# Nanobody design against a Caulobacteraceae response regulator

Target, a response regulator from Caulobacteraceae (possibly a single domain of it): MDLCIDPQDYRPEMLQPATEGSLLQVLLVEDDDADAYLISEVLMRDPRVGVIRRARDGVEALEMIDEGRAPPHLAIIDLHMPRKNGFSLLLELSVRPISGCALAVLTSSVADADAIRSKLRGANYYLTKPVAMASLAVALSDLITDVIS

Starting binder, a 124-residue nanobody: QVQLQESGGGLVQPGGSLRLSCAASGRTLSFSTEGWFRQAPGKGREFVASILVPFGIIDYTDSVKGRFTISRDNAKNTMYLQMNNLKPEDTATYYCARSFNFQNPKEASPYRHWGQGTQVTVSS

Predicted structure:
């Protein structure tokens, strides 16, 4: 669960994007266990990442966000999930108080329409899953660099 | 990691034309917003035009619509701003910028990568 359950610890200024000197809180929304493992391994090796939480689908992701005292700094979202897909999740997040949380799509889809739809639903970033592990590490490192800038 | 270099600025008479270029190098995400901003002396940076890569969705500030055209050569990783019918009000330092964040393309804050600027002066 989230670290803060006291309402007095919840302040608007604490919802701002990650800054230098703080560690990122990452929500990974990924139904595929193998992909979640690989993505988590890469993220855990980045010294700028503090906490990684995994939701298996959009329903679980929304429950975690609705129960938390503060949104994550970065949500990494797969588009193709069985119950609530990534597009539906993006739309639901667009109406929630998640200011300071960057929304990044990381998906195997290569369709331009999926990237455009993600943008229209509030995604900040859109990445296609690379084939190679080294390419995944570079892509996630570049994403984190841009988020904390 | 991302480096941007503007070129093509200069001094022109009212009604003249200039073409600005912005060459980008370094590592990049697959999708980005590229923009032109300008800054006149004593003023903040003002949005001029943007293009969403690779889809080609374009925005302009109202004062340049019909006179300026943004375009991109994807093979050269170079963005252009064709500026026609230039007016003294267009006098400014022009900056190219890139954002990997899709949102708010008309605002400067999402753009994390900036060129050093090129001067455009329009005077008789």
């Amino acid at each position: 669960m989230d670290l803060c359950i006291d309402p007095q610890d919840y302040r608007p200024e604490m919802l701002q994007p990650a800054t230098e000197g703080s560690l990122l809180q990452v929500l990974l929304v990924e139904d595929d266990d193998a992909d979640a493992y690989l993505i988590s391994e890469v993220l855990m090796r980045d010294p700028r990442v503090g906490v990684i939480r995994r939701a298996r689908d959009g329903v679980e992701a929304l429950e975690m966000i609705d129960e938390g005292r503060a949104p994550p700094h970065l949500a990494i979202i797969d588009l193709h999930m069985p119950r609530k897909n990534g597009f539906s999740l993006l739309l639901e997040l667009s109406v929630r108080p998640i200011s300071g949380c960057a929304l990044a799509v990381l998906t195997s889809s290569v369709a331009d329409a999926d990237a455009i739809r993600s943008k229209l639903r509030g995604a900040n970033y859109y990445l296609t899953k690379p084939v190679a592990m080294a390419s995944l590490a570079v892509a996630l490192s570049d994403l984190i660099t841009d988020v904390i800038s | 990691q991302v480096q941007l270099q503007e070129s093509g600025g200069g001094l022109v008479q009212p009604g003249g034309s200039l073409r600005l270029s912005c060459a980008a190098s370094g590592r990049t995400l697959s999708f980005s917003t590229e923009g032109w901003f300008r800054q006149a002396p004593g003023k903040g940076r003002e949005f001029v035009a943007s293009i969403l890569v690779p889809f080609g969705i374009i925005d302009y500030t109202d004062s340049v619509k019909g006179r300026f055209t943004i375009s991109r050569d994807n093979a050269k990783n170079t963005m252009y701003l064709q500026m026609n019918n230039l007016k003294p009000e267009d006098t400014a330092t022009y900056y190219c910028a890139r954002s990997f964040n899709f949102q708010n393309p008309k605002e400067a804050s999402p753009y994390r990568h900036w060129g050093q600027g090129t001067q455009v002066t329009v005077s008789s």

The site included helical target residues such as D112, A115, I116, K119 and D146, a strand from Y125 to T128, and the G122 to N124 loop leading into it. Binder CDR3 initially lay against this loop and strand, CDR2 against the helix bearing K119, and CDR1 against A115, Y126 and V138.

Numbering is sequential along each chain, with no antibody scheme applied. All mutations were in the binder, each trial building on the template, the best design up to that point. The structures and binding effects are model predictions, and experiments might show something different.

## Trial 1

With F to N at position 100 and R to Y at position 112, the variant looked like a far worse predicted binder than the template. It had no reliable pose. Binder F100 had packed against target Y125 and D146, and binder R112 had hydrogen-bonded to the backbone of target S149. Losing either the ring or the flexible cation could have been responsible.

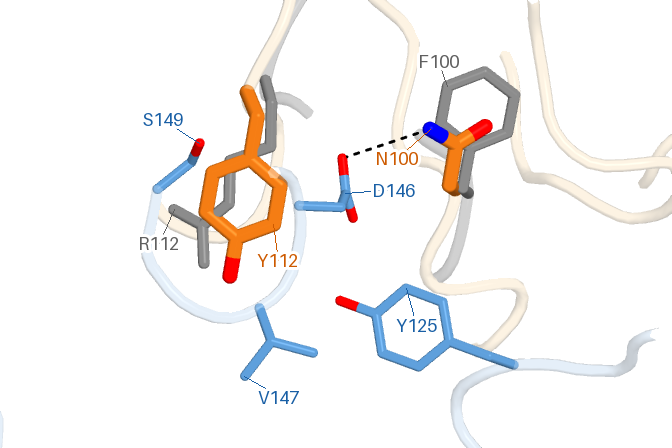
F to N at position 100 and R to Y at position 112 near target Y125, D146 and S149, with old side chains gray, new ones orange and target residues blue. These views use one predicted model apiece and draw its polar contacts as dashes; the description keeps to bonds found in a majority of the models.

## Trial 2

In simulations of the complex, the variant with N to T at position 101 and F to E at position 102 was predicted to bind far less favorably than the template. No convincing placement emerged. Binder N101 had hydrogen-bonded to target N124, while F102 had lain against target K119, N124 and Y126. Glutamate might pair with a lysine, but it lacks the ring's nonpolar surface.

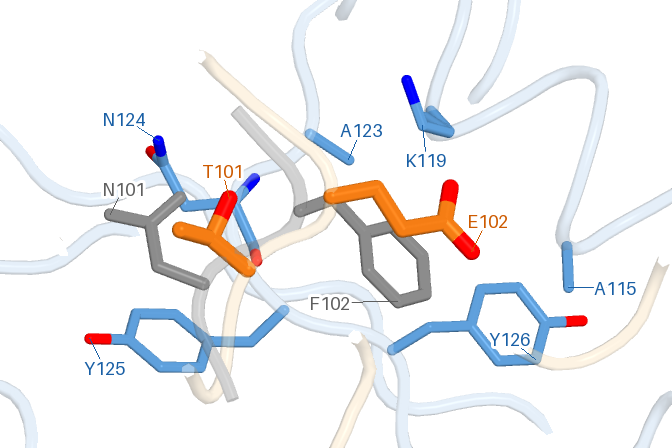
N to T at position 101 and F to E at position 102, laid onto the earlier pose, near target K119, N124 and Y126.

## Trial 3

N to Q at position 101 with R to H at position 112 brought a steep decline in predicted affinity from the template. The pose was uncertain. Glutamine retains the amide but extends it by one carbon, possibly overshooting target N124, while the shorter histidine may not reach target S149.

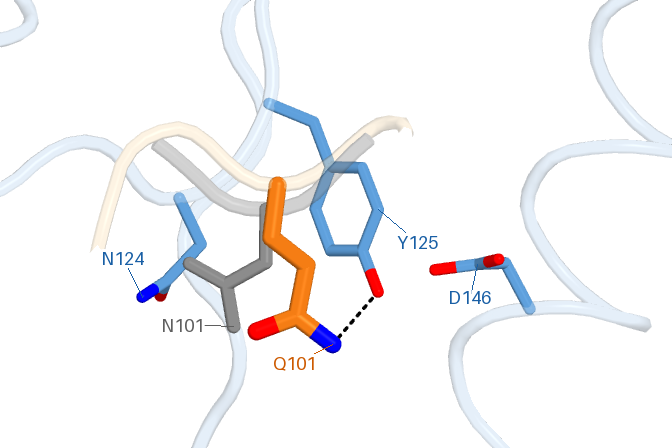
N to Q at position 101 near target N124, Y125 and D146.

## Trial 4

R to G at position 27, F to L at position 31 and L to M at position 52 came out equivalent to the template in modelled binding. Binder L31 kept target Y126 but lost A115, and M52 still rested on target K119. G27 gave up target V138, but binder T28 took over that contact and hydrogen-bonded to target D142, perhaps offsetting the losses. The template was retained.

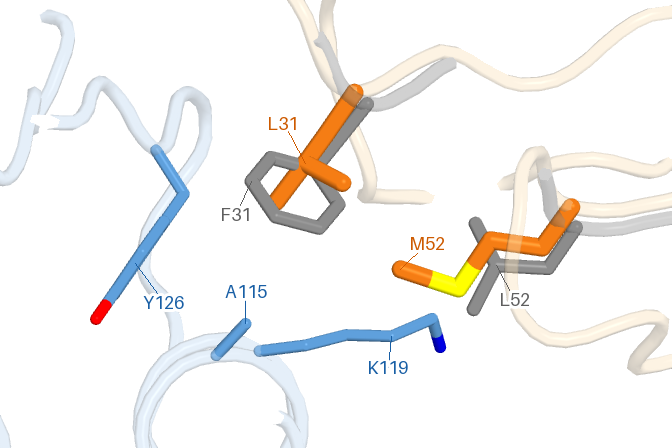
F to L at position 31 and L to M at position 52 near target A115, K119 and Y126.

## Trial 5

The variant with F to E at position 55 and Q to P at position 103 looked like a much poorer binder than the template in prediction. It could not be placed reliably. Binder F55 had covered target D112, A115 and I116, where glutamate would face a like charge. Proline could not reproduce the hydrogen bonds from binder Q103 to the backbone of target K119 and A123.

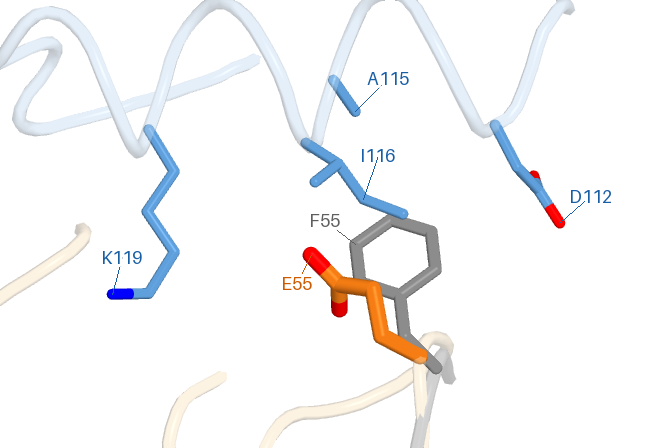
F to E at position 55, laid onto the earlier pose, near target D112, A115, I116 and K119.

## Trial 6

With R to M at position 27, F to L at position 100 and F to Y at position 102, modelled binding was far less favorable than the template's. No dependable pose showed why. Leucine may have covered target Y125 less well, or the added hydroxyl may have fitted poorly between target K119 and Y126.

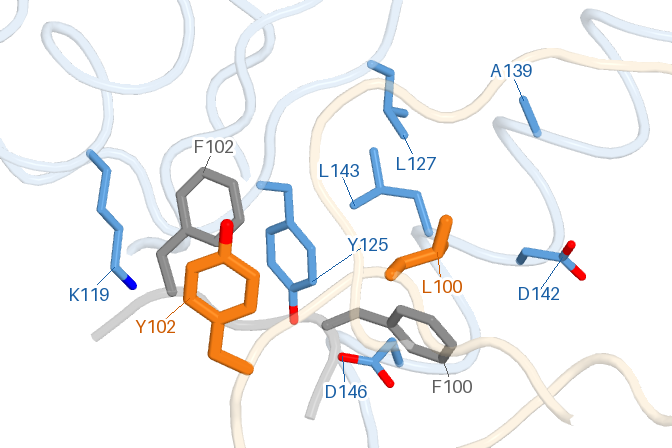
F to L at position 100 and F to Y at position 102 near target K119, Y125 and D146.

## Trial 7

With F to A at position 31, Q to R at position 103 and R to I at position 112, predicted affinity fell sharply from the template. The binder's placement was unresolved. Alanine removed the ring that had touched target A115 and Y126, arginine brought positive charge near target K119, and isoleucine had no side-chain donor for target S149.

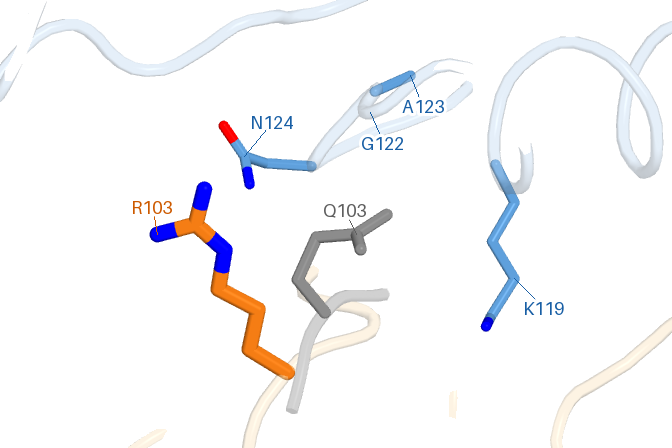
Q to R at position 103 near target K119, G122, A123 and N124.

## Trial 8

F to I at position 31 with R to K at position 112 was computed to bind better than the template. Binder K112 preserved the hydrogen bond to target S149, while I31 touched Y126 without A115. Binder F102 gained a backbone hydrogen bond to target K119, and both F102 and Q103 packed against target A123, suggesting a closer CDR3 fit. Both mutations entered the template.

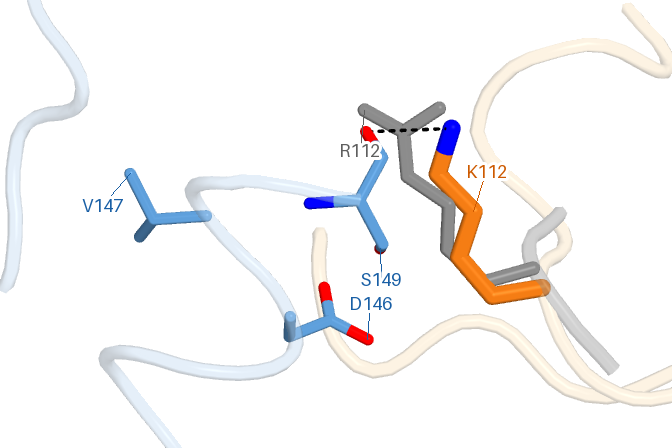
R to K at position 112 near target D146, V147 and S149.

## Trial 9

With N to P at position 101 and F to Y at position 102, the model suggested a far worse binder than the template. It found no trustworthy pose. Proline removed the amide that had bonded to target N124 and may have distorted the neighboring backbone, which also paired with N124. The tyrosine's own effect remained unclear.

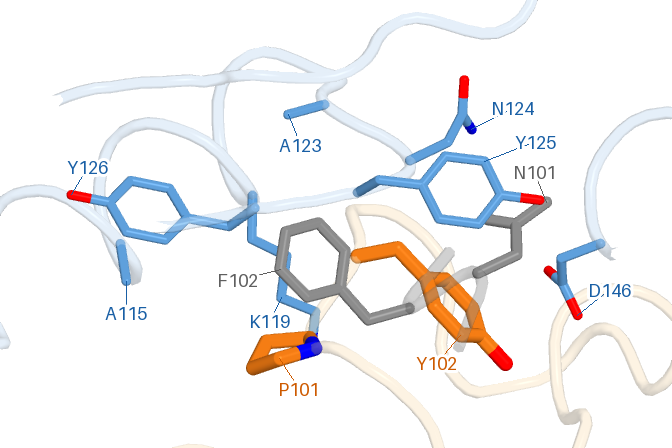
N to P at position 101 and F to Y at position 102 near target K119, N124, Y125 and Y126.

## Trial 10

The variant with F to N at position 55, F to Y at position 100 and N to Q at position 101 was expected from simulation to bind much less favorably than the template. The complex was poorly defined. The mutations added polarity against target I116 and Y125 and lengthened the amide facing target N124, and any of these could have mattered.

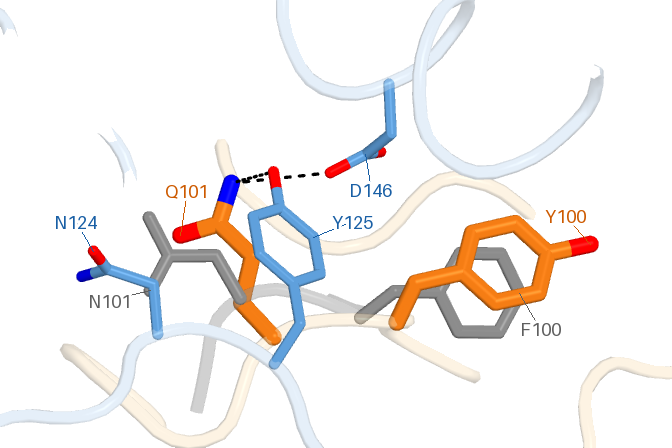
F to Y at position 100 and N to Q at position 101 near target N124, Y125 and D146.

## Trial 11

L to H at position 52 with N to G at position 101 caused a large drop from the template's expected affinity. No pose was credible. Binder L52 had packed on target K119, whose carbon chain may prefer a nonpolar partner, and glycine left no side chain for target N124 and Y125.

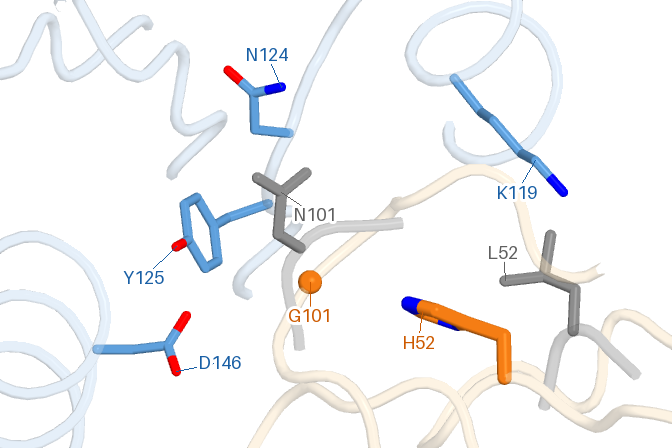
L to H at position 52 and N to G at position 101 near target K119, N124 and Y125.

## Trial 12

Against the template, L to V at position 29 with F to P at position 102 was far worse in computed binding. The docking was unreliable. Valine shortened a side chain that had reached target L127. Proline lacks a backbone NH, so it probably disrupted the backbone bonding of binder position 102 to target K119 and N124.

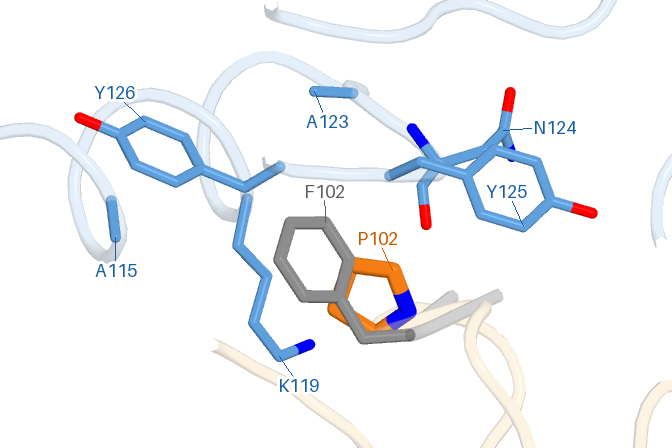
F to P at position 102, laid onto the earlier pose, near target K119, N124 and Y126.

## Trial 13

The variant with F to D at position 55, F to M at position 102 and Q to L at position 103 looked like a worse predicted binder than the template. Binder M102 kept the backbone bonds and packing. However, D55 sat close to the like charge of target D112, and L103 lost the hydrogen bonds to target K119 and A123, both plausible costs.

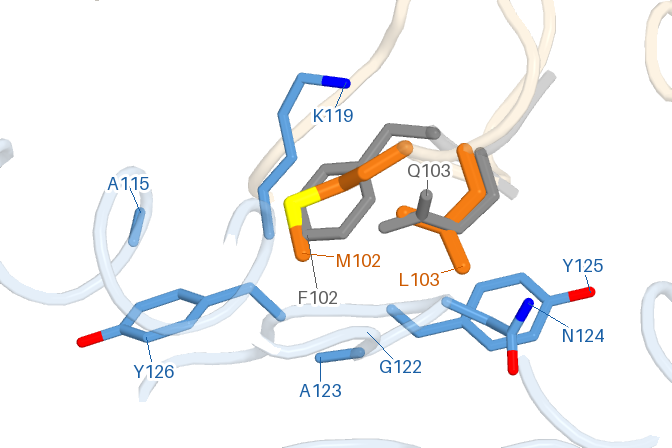
F to M at position 102 and Q to L at position 103 near target K119, G122, A123 and N124.

## Trial 14

The variant with S to Y at position 30 and I to K at position 31 was predicted to bind more favorably than the template. Binder S30 had only grazed target Y126, whereas Y30 packed on target L127 and L143 and hydrogen-bonded to the backbone of A139 and L143. Binder K31 added a salt bridge to target D112 and a hydrogen bond to the V110 backbone.

Binder L29 and K31 also paired backbone to backbone with target T128 and Y126. This anchoring of CDR1 apparently outweighed the loss of binder F55's contacts. Both mutations were carried forward.

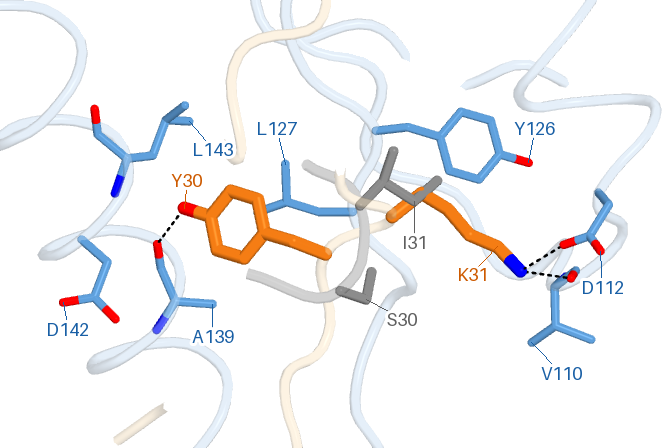
S to Y at position 30 and I to K at position 31 near target D112, Y126, L127 and L143.

## Trial 15

F to I at position 102 with Q to L at position 103 produced a large decline in predicted affinity from the template. Binder I102 kept its backbone bonds but stopped packing on target N124 and Y126. L103 lost the hydrogen bond to target A123. Either loss might have loosened CDR3.

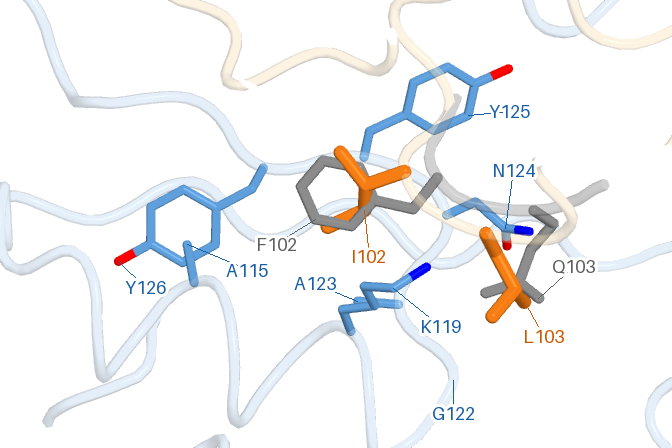
F to I at position 102 and Q to L at position 103 near target K119, A123, N124 and Y126.

## Trial 16

K to I at position 31, F to V at position 55 and F to I at position 102 gave better modelled binding than the template. Binder I31 gave up the salt bridge and the V110 bond but kept its packing and backbone pairing with target Y126. V55 reached target D112 and I116, where F55 had made no steady contact.

Binder I102 packed on target K119, A123 and N124, and Q103 regained its bond to K119. Isoleucine was thus acceptable at position 102 here, hinting that losing Q103 had hurt trial 15, although the other mutations also differed. All three joined the template.

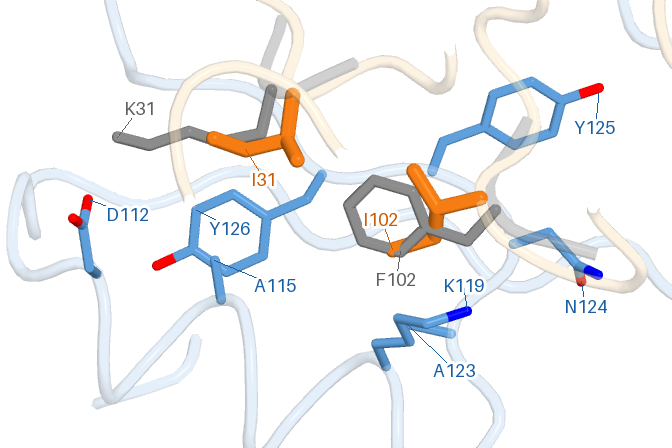
K to I at position 31 and F to I at position 102 near target A115, K119, N124 and Y126.

## Trial 17

With V to H at position 55, F to M at position 100 and I to W at position 102, the variant looked like a worse binder than the template in the model. Binder H55 hydrogen-bonded to target D112 but left I116, and M100 and W102 both touched more of the target. Yet binder Y30 lost its hydrogen bonds and its packing on target L143. M100 now touched L143 and may have displaced Y30.

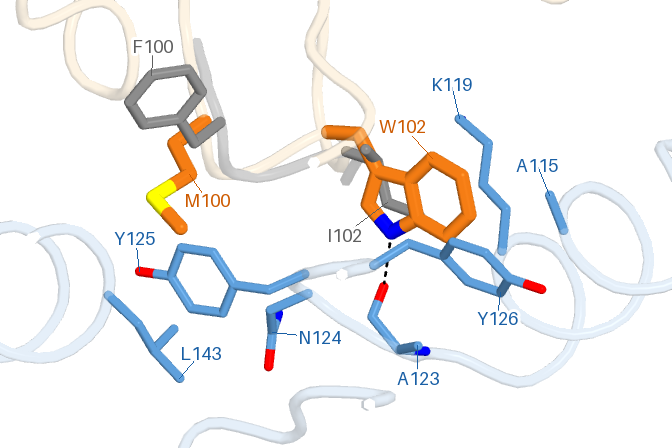
F to M at position 100 and I to W at position 102 near target K119, Y125, Y126 and L143.

## Final design and what the target wants

The best design came from trial 16 and was predicted to bind far better than the start, with a confidently modelled interface. It differed by Y30, I31, V55, I102 and K112.

Final sequence: QVQLQESGGGLVQPGGSLRLSCAASGRTLYISTEGWFRQAPGKGREFVASILVPVGIIDYTDSVKGRFTISRDNAKNTMYLQMNNLKPEDTATYYCARSFNIQNPKEASPYKHWGQGTQVTVSS

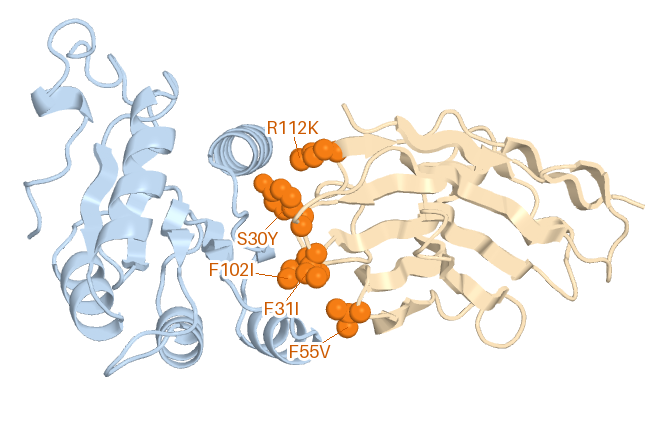
The final complex, with the target pale blue, the binder pale orange and side chains that differ from the start as orange spheres.

The predictions favored backbone pairing along the target's strand and adjoining loop: binder L29 with T128, I31 with Y126 and I102 with N124. Around this, they favored tyrosine at binder position 30, its ring on target L127 and L143 and its hydroxyl available to the helix backbone. Medium-sized nonpolar side chains suited binder positions 31, 52, 55 and 102, facing target A115, I116, K119 and Y126.

They also favored keeping binder F100 on target Y125, N101 beside N124, and Q103 bonded to the K119 and A123 backbone. Every variant replacing one of these fared worse, though always with other mutations present. Lysine or arginine was preferred at binder position 112, although it was not among the final contacts.

The predictions argued against acids at binder position 55 near target D112, proline at positions 101 to 103, and extra CDR3 contacts gained at the expense of binder Y30.